Much of this binding site is the exposed edge of a β-strand, which poses a chemical problem: backbone hydrogen bonds can line a binder up, but almost any sequence can make them. Specificity has to come from side chains, and these face a mixture of greasy and charged groups. The target is an aldo/keto reductase, or possibly one domain of it, from a candidate-phylum bacterium.

Target sequence: MRAMDKLVQDGLVKNIGVSNFKTDRLKDVQKHTNNKIVVNQVYYNLLMREPEHEGLLTYCQQNDIFLEAYRPLEKGMLLDNQSALIIDLAKKYNKTPSQIAINWLISQENVITLSKTSTIEHLEENLGAIDWKMDQEDIEKLRKDFPNQVKIPENLPLK

Starting binder, 64 residues: RRPRRDRLAIYQPHDDGSVTVMVDHDLALELRRNERAREVASDGSRRGFRIPDEDALEEIAAAL

Co-folded model of the target and the binder:
């Protein structure tokens, strides 16, 4: 962590984040820097809710830390499972199934996703995921519709 | 709500004592010049660099 403080001191870095930190590890690393840790980048989606179960999401919400979700669509597995609820909500909100799944993620306080701007189509798709609010009832229905969580890959677990 | 992403660097230590930093474009240009920083795949618009240990990262930072 001293190296990251040096980069901030020299003006090469302004904001510090971490990746794949559990709650206790995140608390501990914050003690080793005078710089605010502003983000923890973690594996999080409807099929993988370890950050909720472990307590990290609540900790981040309480401490002004953003949780940056990677694999928001679980490499497409969310869409391959053809959830009837996702399809119904896509019709209800006039959105795509992908936009429903990503909107669910960002509906959680302090949760953001990785930004991509590779094409105009991806930009429009990303905007459609974020430019609206899902009803709280529908947010909870989606959580209940995915009770069977994926196994954590060896290279992505919270540590 | 607006995350603070201006000049963000993300730090990830590994069990073998090495560290990965994910950095913006400008810092990535500097790290590419350093033989001790190995560029690795990362998600999004950031570039990842794996560095042998914390002391090596500190030495690299001091040289920039």
């Amino acid at each position: 962590m001293r190296a990251m403080d040096k980069l901030v001191q020299d003006g090469l870095v302004k904001n510090i984040g971490v990746s794949n930190f559990k709650t206790d590890r995140l608390k501990d690393v914050q003690k080793h820097t005078n710089n605010k840790i502003v983000v923890n980048q973690v594996y999080y989606n409807l099929l993988m809710r370890e950050p909720e179960h472990e307590g990290l999401l609540t900790y981040c919400q309480q401490n002004d830390i953003f949780l940056e979700a990677y694999r928001p669509l679980e490499k497409g597995m969310l869409l391959d499972n053809q959830s009837a609820l996702i399809i119904d909500l896509a019709k209800k909100y006039n959105k795509t199934p992908s936009q429903i799944a990503i909107n669910w993620l960002i509906s959680q306080e302090n949760v953001i996703t990785l930004s991509k701007t590779s094409t105009i189509e991806h930009l429009e798709e990303n905007l459609g995921a974020i430019d609206w609010k899902m009803d709280q009832e529908d947010i909870e229905k989606l959580r209940k519709d995915f009770p069977n969580q994926v196994k954590i890959p060896e290279n992505l677990p919270l540590k | 709500r607006r995350p603070r992403r201006d000049r963000l660097a993300i730090y990830q230590p590994h069990d073998d004592g090495s560290v990965t930093v994910m950095v913006d474009h400008d810092l990535a240009l500097e790290l590419r010049r350093n033989e001790r920083a190995r560029e690795v795949a990362s998600d999004g618009s950031r570039r990842g660099f794996r560095i042998p240990d914390e002391d090596a990262l500190e030495e690299i930072a001091a040289a920039l």

Every structure and outcome here was computed, and none was measured in an assay.

The binder began with its first strand paired against the target's Asn15 to Ser19, its N-terminal loop near the target's Phe66, and its second helix against the target's N-terminus. A script applied each trial's edits to the best design so far, and only improvements were carried forward. Edits always refer to the binder.

## Trial 1: Scattered polar contacts

The edits were R1S, D15Y, E54P and L64V. Arg1 bonded to the target's Glu109 and Asn110, Asp15 to its Lys159, and Glu54 to its Met1 backbone, while Leu64 touched its Leu12. The way I read the prediction, this was a loss for binding. Val64 kept its contact, but the polar bonds at the other edited positions vanished, which probably contributed.

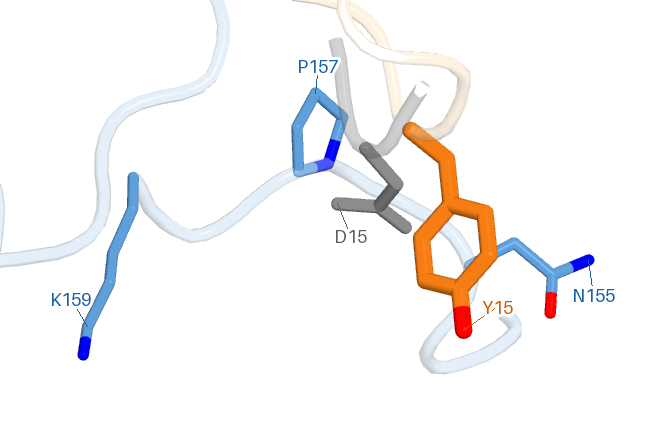
D15Y near the target's Asn155, Pro157 and Lys159, with the old side chain gray, the new one orange and target residues blue. Each close-up shows one of several predicted models, with close polar atoms joined by dashes; the text counts only contacts that most of the models share.

## Trial 2: The N-terminal loop and first helix

P3L changed a loop proline resting on the target's Phe66 and Ile112, and E30R a helix glutamate with no lasting contact. Once both were in the sequence, predicted affinity was higher, and they were kept. Leu3 also reached the target's Val38 and Val39, while binder residues Arg30 and Leu27 met its Leu12. The added packing may have helped, though neither edit can claim the credit alone.

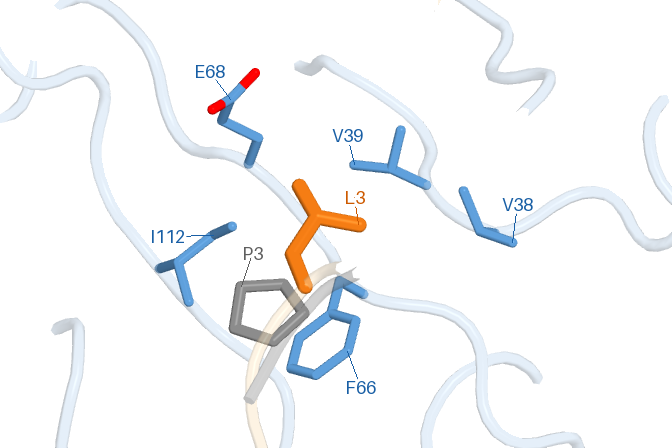
P3L beside the target's Val38, Val39, Phe66 and Ile112.

## Trial 3: The middle of the strand

Next came I10E, Y11V, R30K and L57T. Ile10 lay along the target's strand, Tyr11 covered its Met1, Met4 and Phe21, Arg30 touched its Leu12, and Leu57 its Ala3. My note on the prediction: probably a far worse binder. The complex could not be modelled reliably, so there were no new contacts to read. Adding charge to the paired strand while shrinking its aromatic neighbor is a plausible cause.

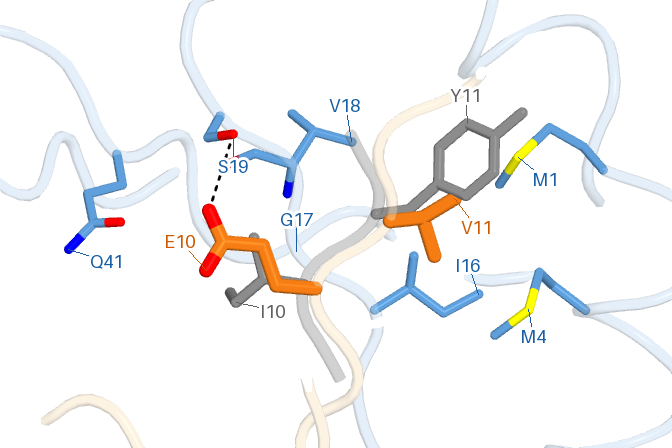
Y11V and I10E near the target's Met1, Met4, Val18 and Ser19.

## Trial 4: Methionine and valine

Y11M replaced the ring over the target's Met1, Met4 and Phe21, and R46V a loop arginine paired with its Glu68. By the model's reckoning, this variant bound more weakly than the best design so far. Met11 held its backbone bonds but packed only against the target's Met4, and Val46 could form no salt bridge. Either loss could have mattered.

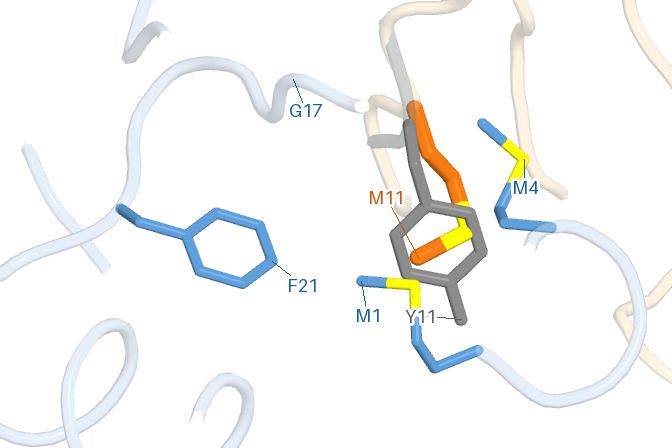
Y11M beside the target's Met1, Met4 and Phe21.

## Trial 5: Positions 3 and 14

L3P replaced the leucine on the target's Val38, Val39, Phe66 and Ile112, while H14N changed a strand residue with no lasting contact. As I see it, the pair was a non-event for predicted binding and was not kept. Pro3 gave up the valines, and Asn14 found no partner. Leucine's extra reach apparently counted for little by itself.

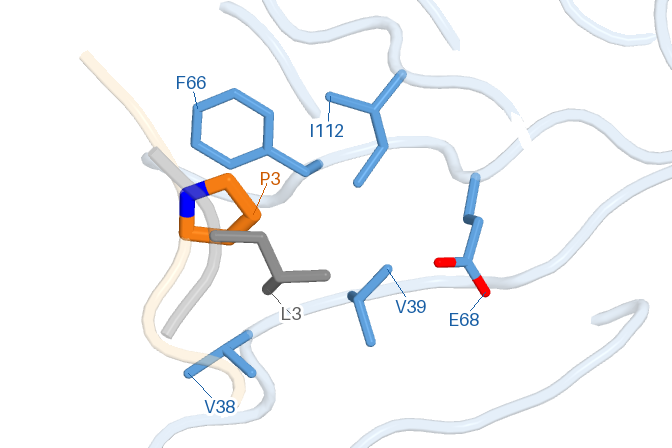
L3P beside the target's Val38, Val39, Phe66 and Ile112.

## Trial 6: Exchanging charged residues

This trial combined R1M, D6N, R30F and R46Y. Arg1 now only grazed the target, Asp6 bonded to its Lys14 and Asn15, Arg30 touched its Leu12, and Arg46 paired with its Glu68. With these edits in place, computed affinity was far lower. Met1 of the binder settled against the target's Phe66 and Asn110, but Phe30 lost contact and the salt bridges at positions 6 and 46 disappeared. Neutral replacements probably could not make up for those charge pairs.

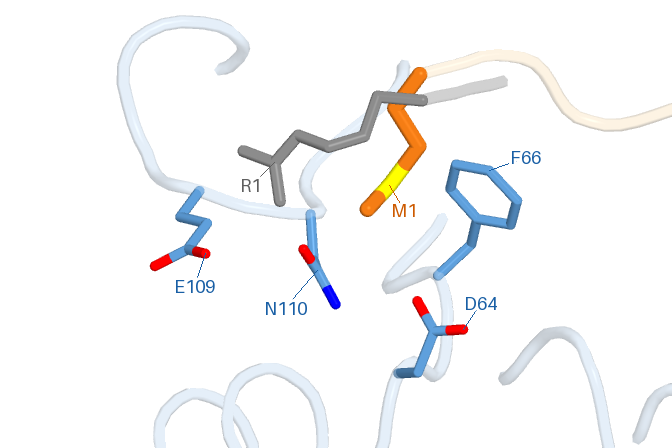
R1M near the target's Phe66, Glu109 and Asn110.

## Trial 7: Positions 6 and 57

D6L changed the aspartate paired with the target's Lys14, and L57W the helix leucine on its Ala3. The forecast here read: probably a much worse binder. Leu6 retained only a backbone bond to the target's Asn15, while Trp57 spread onto its Met4 and Leu7. The missing charge may explain the drop, or the bulky ring may have disturbed the helix's fit.

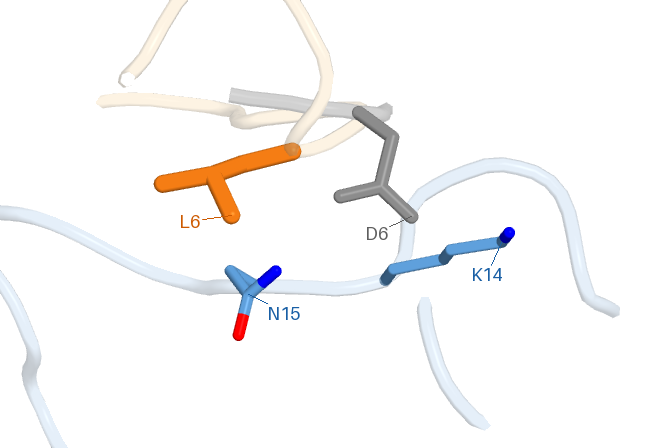
D6L beside the target's Lys14 and Asn15.

## Trial 8: Strand neighbors

Y11M again replaced the ring on the target's Met1, Met4 and Phe21, now with Q12E at a glutamine touching its Ser19. The model reckoned this a weaker binder than the best design so far. Glu12 added a hydrogen bond to the target's Asn20, but Met11 again lost its Met1 and Phe21. The repeat suggests that this hydrophobic patch suits a broad ring better than a flexible chain.

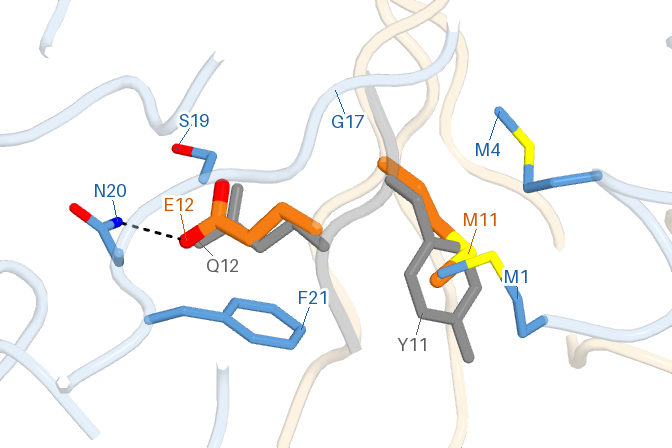
Y11M and Q12E near the target's Met4, Ser19, Asn20 and Phe21.

## Trial 9: Loops and a ring

The edits were L3P, R7E, Y11W and D24G. Leu3 sat on the target's Phe66 patch, Arg7 ran along its Gly11 to Asn15, Tyr11 covered its Met4 patch, and Asp24 had no stable partner. To my eye, the prediction showed no real change in binding, so nothing was kept. Trp11 reached the target's Val29 but lost a backbone bond to its Ser19, and Glu7 took over its Lys14 from the binder's Asp6. Gains and losses may have cancelled.

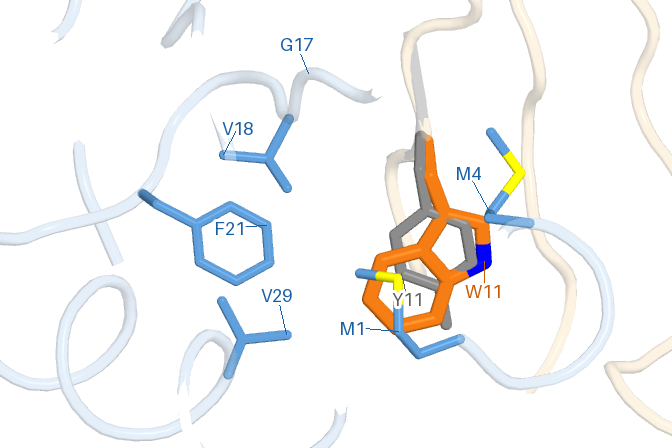
Y11W among the target's Met1, Met4, Phe21 and Val29.

## Trial 10: Strand and second helix

Y11W and Q12E changed the residues on the target's Met4 patch and Ser19. Alongside them came E58A, at a helix glutamate against its Arg2 and Ala3, and A62S, at an alanine grazing its Lys6. Once all four were in, expected affinity was higher, and this became the best design so far.

Trp11 reached the target's Val29 while preserving the strand pairing. Glu12 bonded to the target's Asn20 and replaced the binder's Asp15 as the partner of its Lys159. Ala58 touched only the target's Ala3, and Ser62 changed little. A larger ring beside a well-placed acid is a plausible explanation, although neither had brought a gain in earlier combinations.

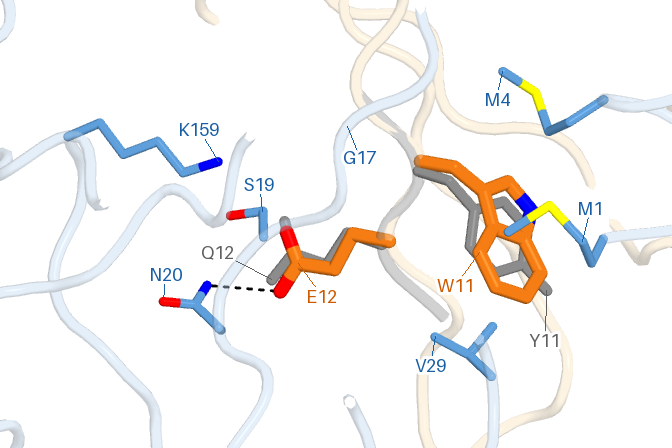
Y11W and Q12E near the target's Met4, Asn20, Val29 and Lys159.

## Trial 11: The start of the strand

Next were R2K, R7E, A9Q and R30K. Arg2 skimmed the target's Phe66, Arg7 bonded to its backbone at Gly11, Lys14 and Asn15, Ala9 faced its Val13, and Arg30 its Leu12. My annotation: probably a far worse binder, going by the prediction. Glu7 and Gln9 each bonded to the target's Lys14, but the binder's Leu3 lost some packing. Since R7E had been tolerated before, crowding by Gln9 is one suspect.

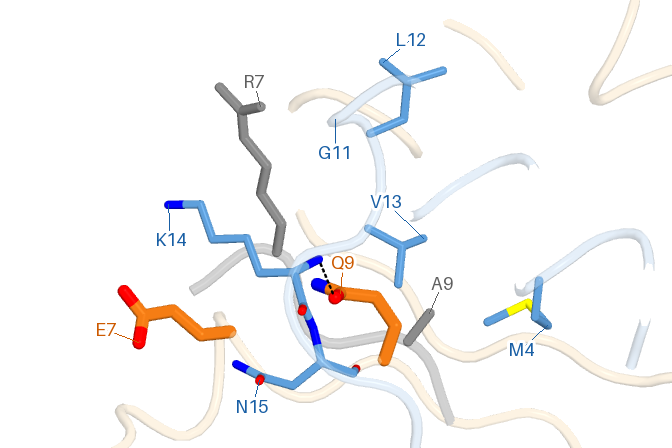
A9Q and R7E beside the target's Val13, Lys14 and Asn15.

## Trial 12: Around the rim

L3P, E12Q, R30E and E54D altered residues touching, respectively, the target's Phe66 patch, Asn20 and Lys159, Leu12, and N-terminal backbone. By the model's estimate, the variant bound less well than the best design so far. Pro3 and Glu30 made no lasting contact, Gln12 touched only the target's Ser19, and the shorter Asp54 lost its bond to the target's Ala3. Several small losses probably added up.

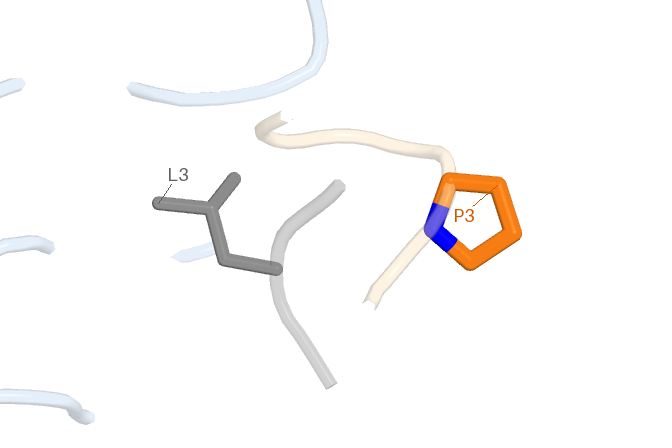
L3P with the old binder laid onto the new pose, where no target residue is close enough to be drawn.

## Trial 13: Along the strand

This trial made L8I, W11L, E12Q and A58D. Leu8 packed against the target's Asn15, Ile16 and Val39, Trp11 covered its Met4 patch, Glu12 held its Asn20 and Lys159, and Ala58 touched its Ala3. I read the computed result as a loss for binding. Asp58 paired with the target's Arg2, but each edited strand residue kept just a remnant of its packing, which likely outweighed that gain.

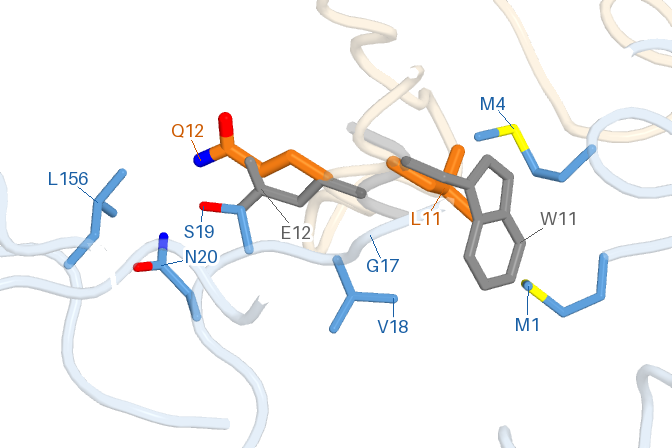
W11L and E12Q near the target's Met1, Met4, Ser19 and Asn20.

## Trial 14: Positions 9 and 46

A9W enlarged the strand alanine facing the target's Val13, and R46N replaced the partner of its Glu68. With both in the sequence, modelled affinity was lower. Trp9 reached the target's Met4 and Leu7, but the binder's Leu8 slipped off its Ile16 and Asn46 made no lasting contact. The ring may have strained the fit, or simply failed to repay the lost salt bridge.

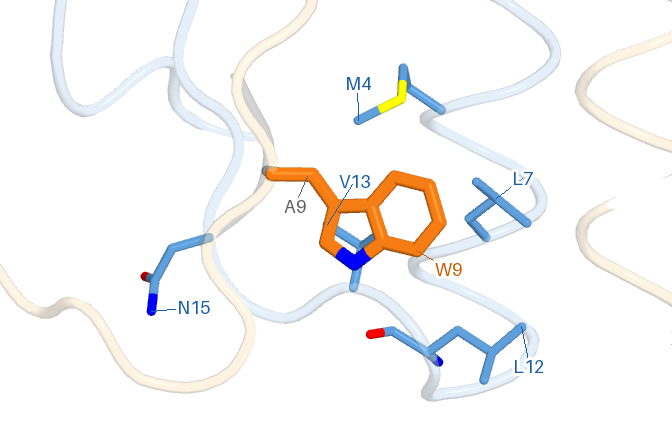
A9W among the target's Met4, Leu7 and Val13.

## Trial 15: Strands, loop and helix

The edits were I10V, V21A, D43N and A58Y. Ile10 lay on the target's Gly17 to Ser19, Val21 brushed its Met4, Asp43 touched its Gln41 and Leu114, and Ala58 its Ala3. The predicted verdict: probably a worse binder. Val10 traded the target's Ser19 for Gln41, and Ala21 and Asn43 lost contact. Tyr58 added packing on the target's Arg2 and Lys6, apparently too little to compensate.

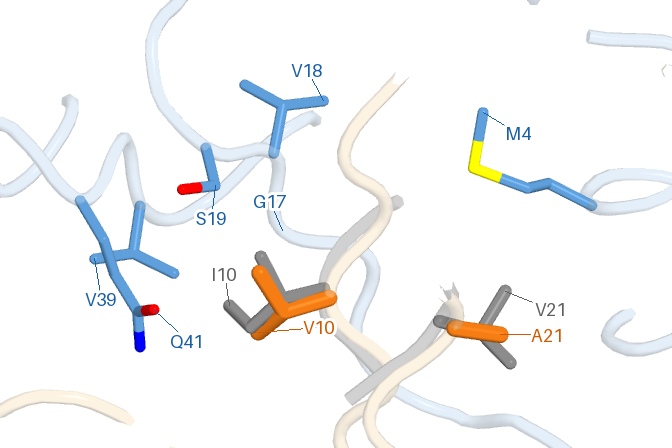
I10V and V21A near the target's Met4, Val18, Ser19 and Gln41.

## Trial 16: Leucines and charges

R2M, L8V, D43S and L64V changed residues at, respectively, the target's Phe66, Ile16 and Val39, Gln41, and Leu12. The model rated this variant far weaker than the best design so far. Ser43 preserved the hydrogen bond, but Val64 almost lost touch and Val8, like Ile8 earlier, packed only on the target's Asn15. Side chains that branch close to the backbone seem unable to match leucine's reach at position 8.

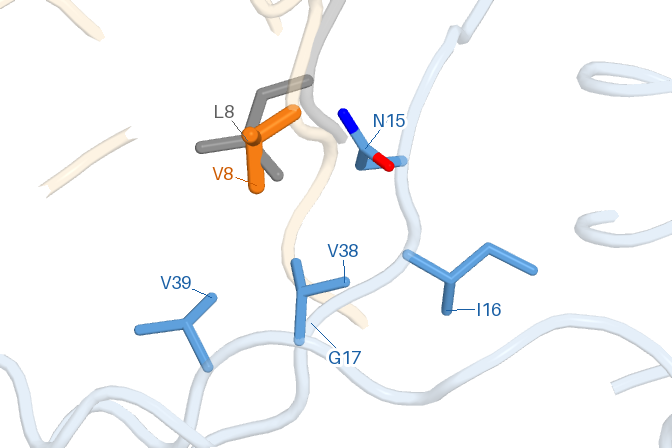
L8V beside the target's Asn15, Ile16 and Val39.

## Trial 17: A charge reversal

D43R replaced an aspartate bonded to the target's Gln41 and close to its like-charged Glu68. It came with L3P, R30Y and L57I, at residues on the target's Phe66 patch, Leu12 and Ala3. As I read it, this was a large loss for predicted binding. Arg43 bonded to the target's Ser19 and Gln41, but the binder's Trp11 left its Phe21 and the binder's Arg5 lost a salt bridge to its Glu68. The long arginine may have displaced neighboring contacts, though the cause is uncertain.

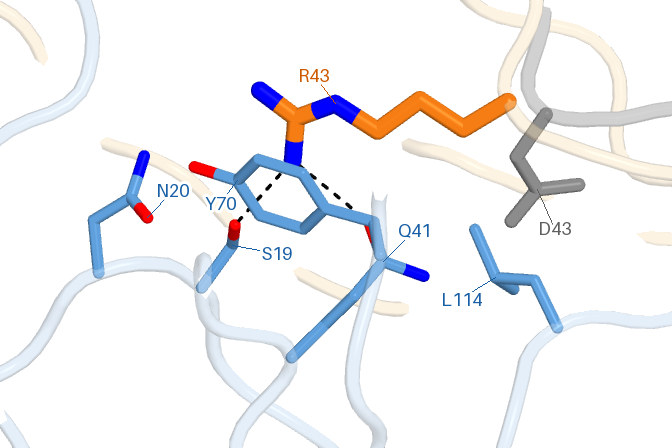
D43R near the target's Ser19, Gln41 and Leu114.

## Trial 18: The loop before the strand

Next came L3A, D6Y, R7K and L57I. Leu3 covered the target's Phe66 patch, Asp6 and Arg7 gripped the stretch around its Lys14, and Leu57 touched its Ala3. Once these were in, predicted affinity was much lower. Ile57 added the target's Leu7, but Ala3 of the binder lost contact, and Tyr6 and Lys7 made only backbone bonds. The loop had probably lost its side-chain anchors.

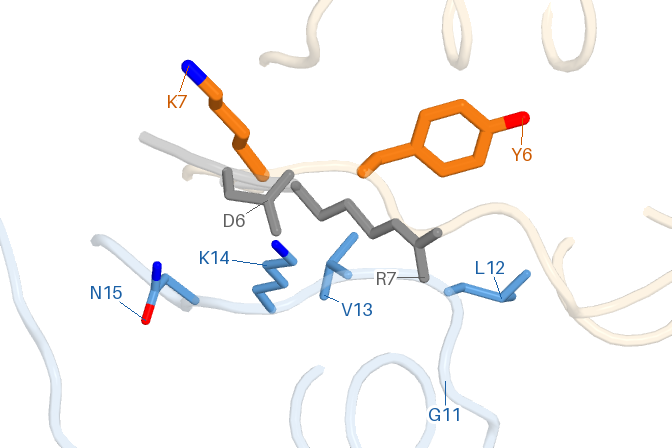
R7K and D6Y along the target's Gly11 to Asn15.

## Trial 19: Surface positions

S18T and D53S changed residues without lasting contacts, while R30E and A58E changed those touching the target's Leu12 and Ala3. My note on this prediction: probably a neutral change, so it was not kept. Glu30 lost contact, and Glu58 paired with the target's Arg2. These effects may have offset each other, or both may be small at the exposed rim.

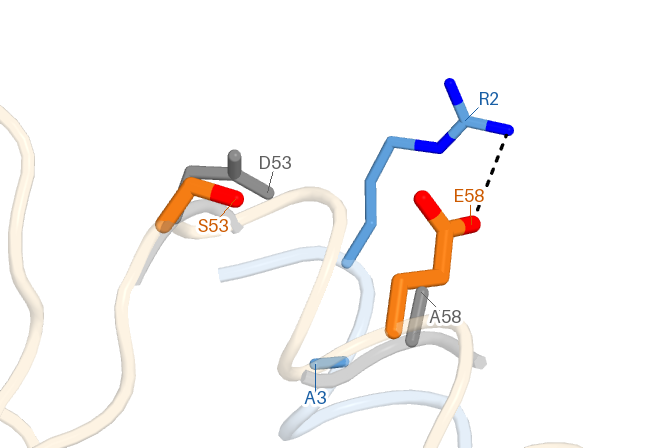
A58E and D53S near the target's Arg2 and Ala3.

## What this target wants

The best design overall came from trial 10. It carried P3L, Y11W, Q12E, E30R, E58A and A62S, and was predicted to bind better than the start, with a confidently modelled interface.

Final binder: RRLRRDRLAIWEPHDDGSVTVMVDHDLALRLRRNERAREVASDGSRRGFRIPDEDALAEIASAL

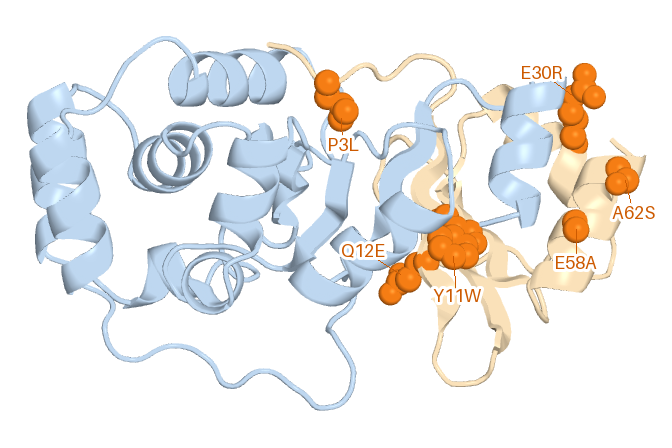
The whole final complex, with the target pale blue, the binder pale orange and side chains that differ from the start as orange spheres.

Edits always came in groups, so each preference is an inference. The predictions favor a strand paired with the target's Asn15 to Ser19, carrying leucine at binder position 8, a small alanine at 9 and isoleucine at 10. Position 11 appears to need a broad aromatic ring, ideally tryptophan, over the target's Met1, Met4, Phe21 and Val29. Glutamate at 12 suits the target's Asn20 and Lys159.

Around that strand, the predictions favor binder Asp6 against the target's Lys14, Arg46 against its Glu68, Asp43 against its Gln41 and Leu57 against its Ala3. Binder positions 3, 30 and 58 looked more forgiving. The predictions argue against shrinking the strand's hydrophobic anchors, neutralizing positions 6 or 46, and adding bulk at 9 or 57 just to touch more of the target.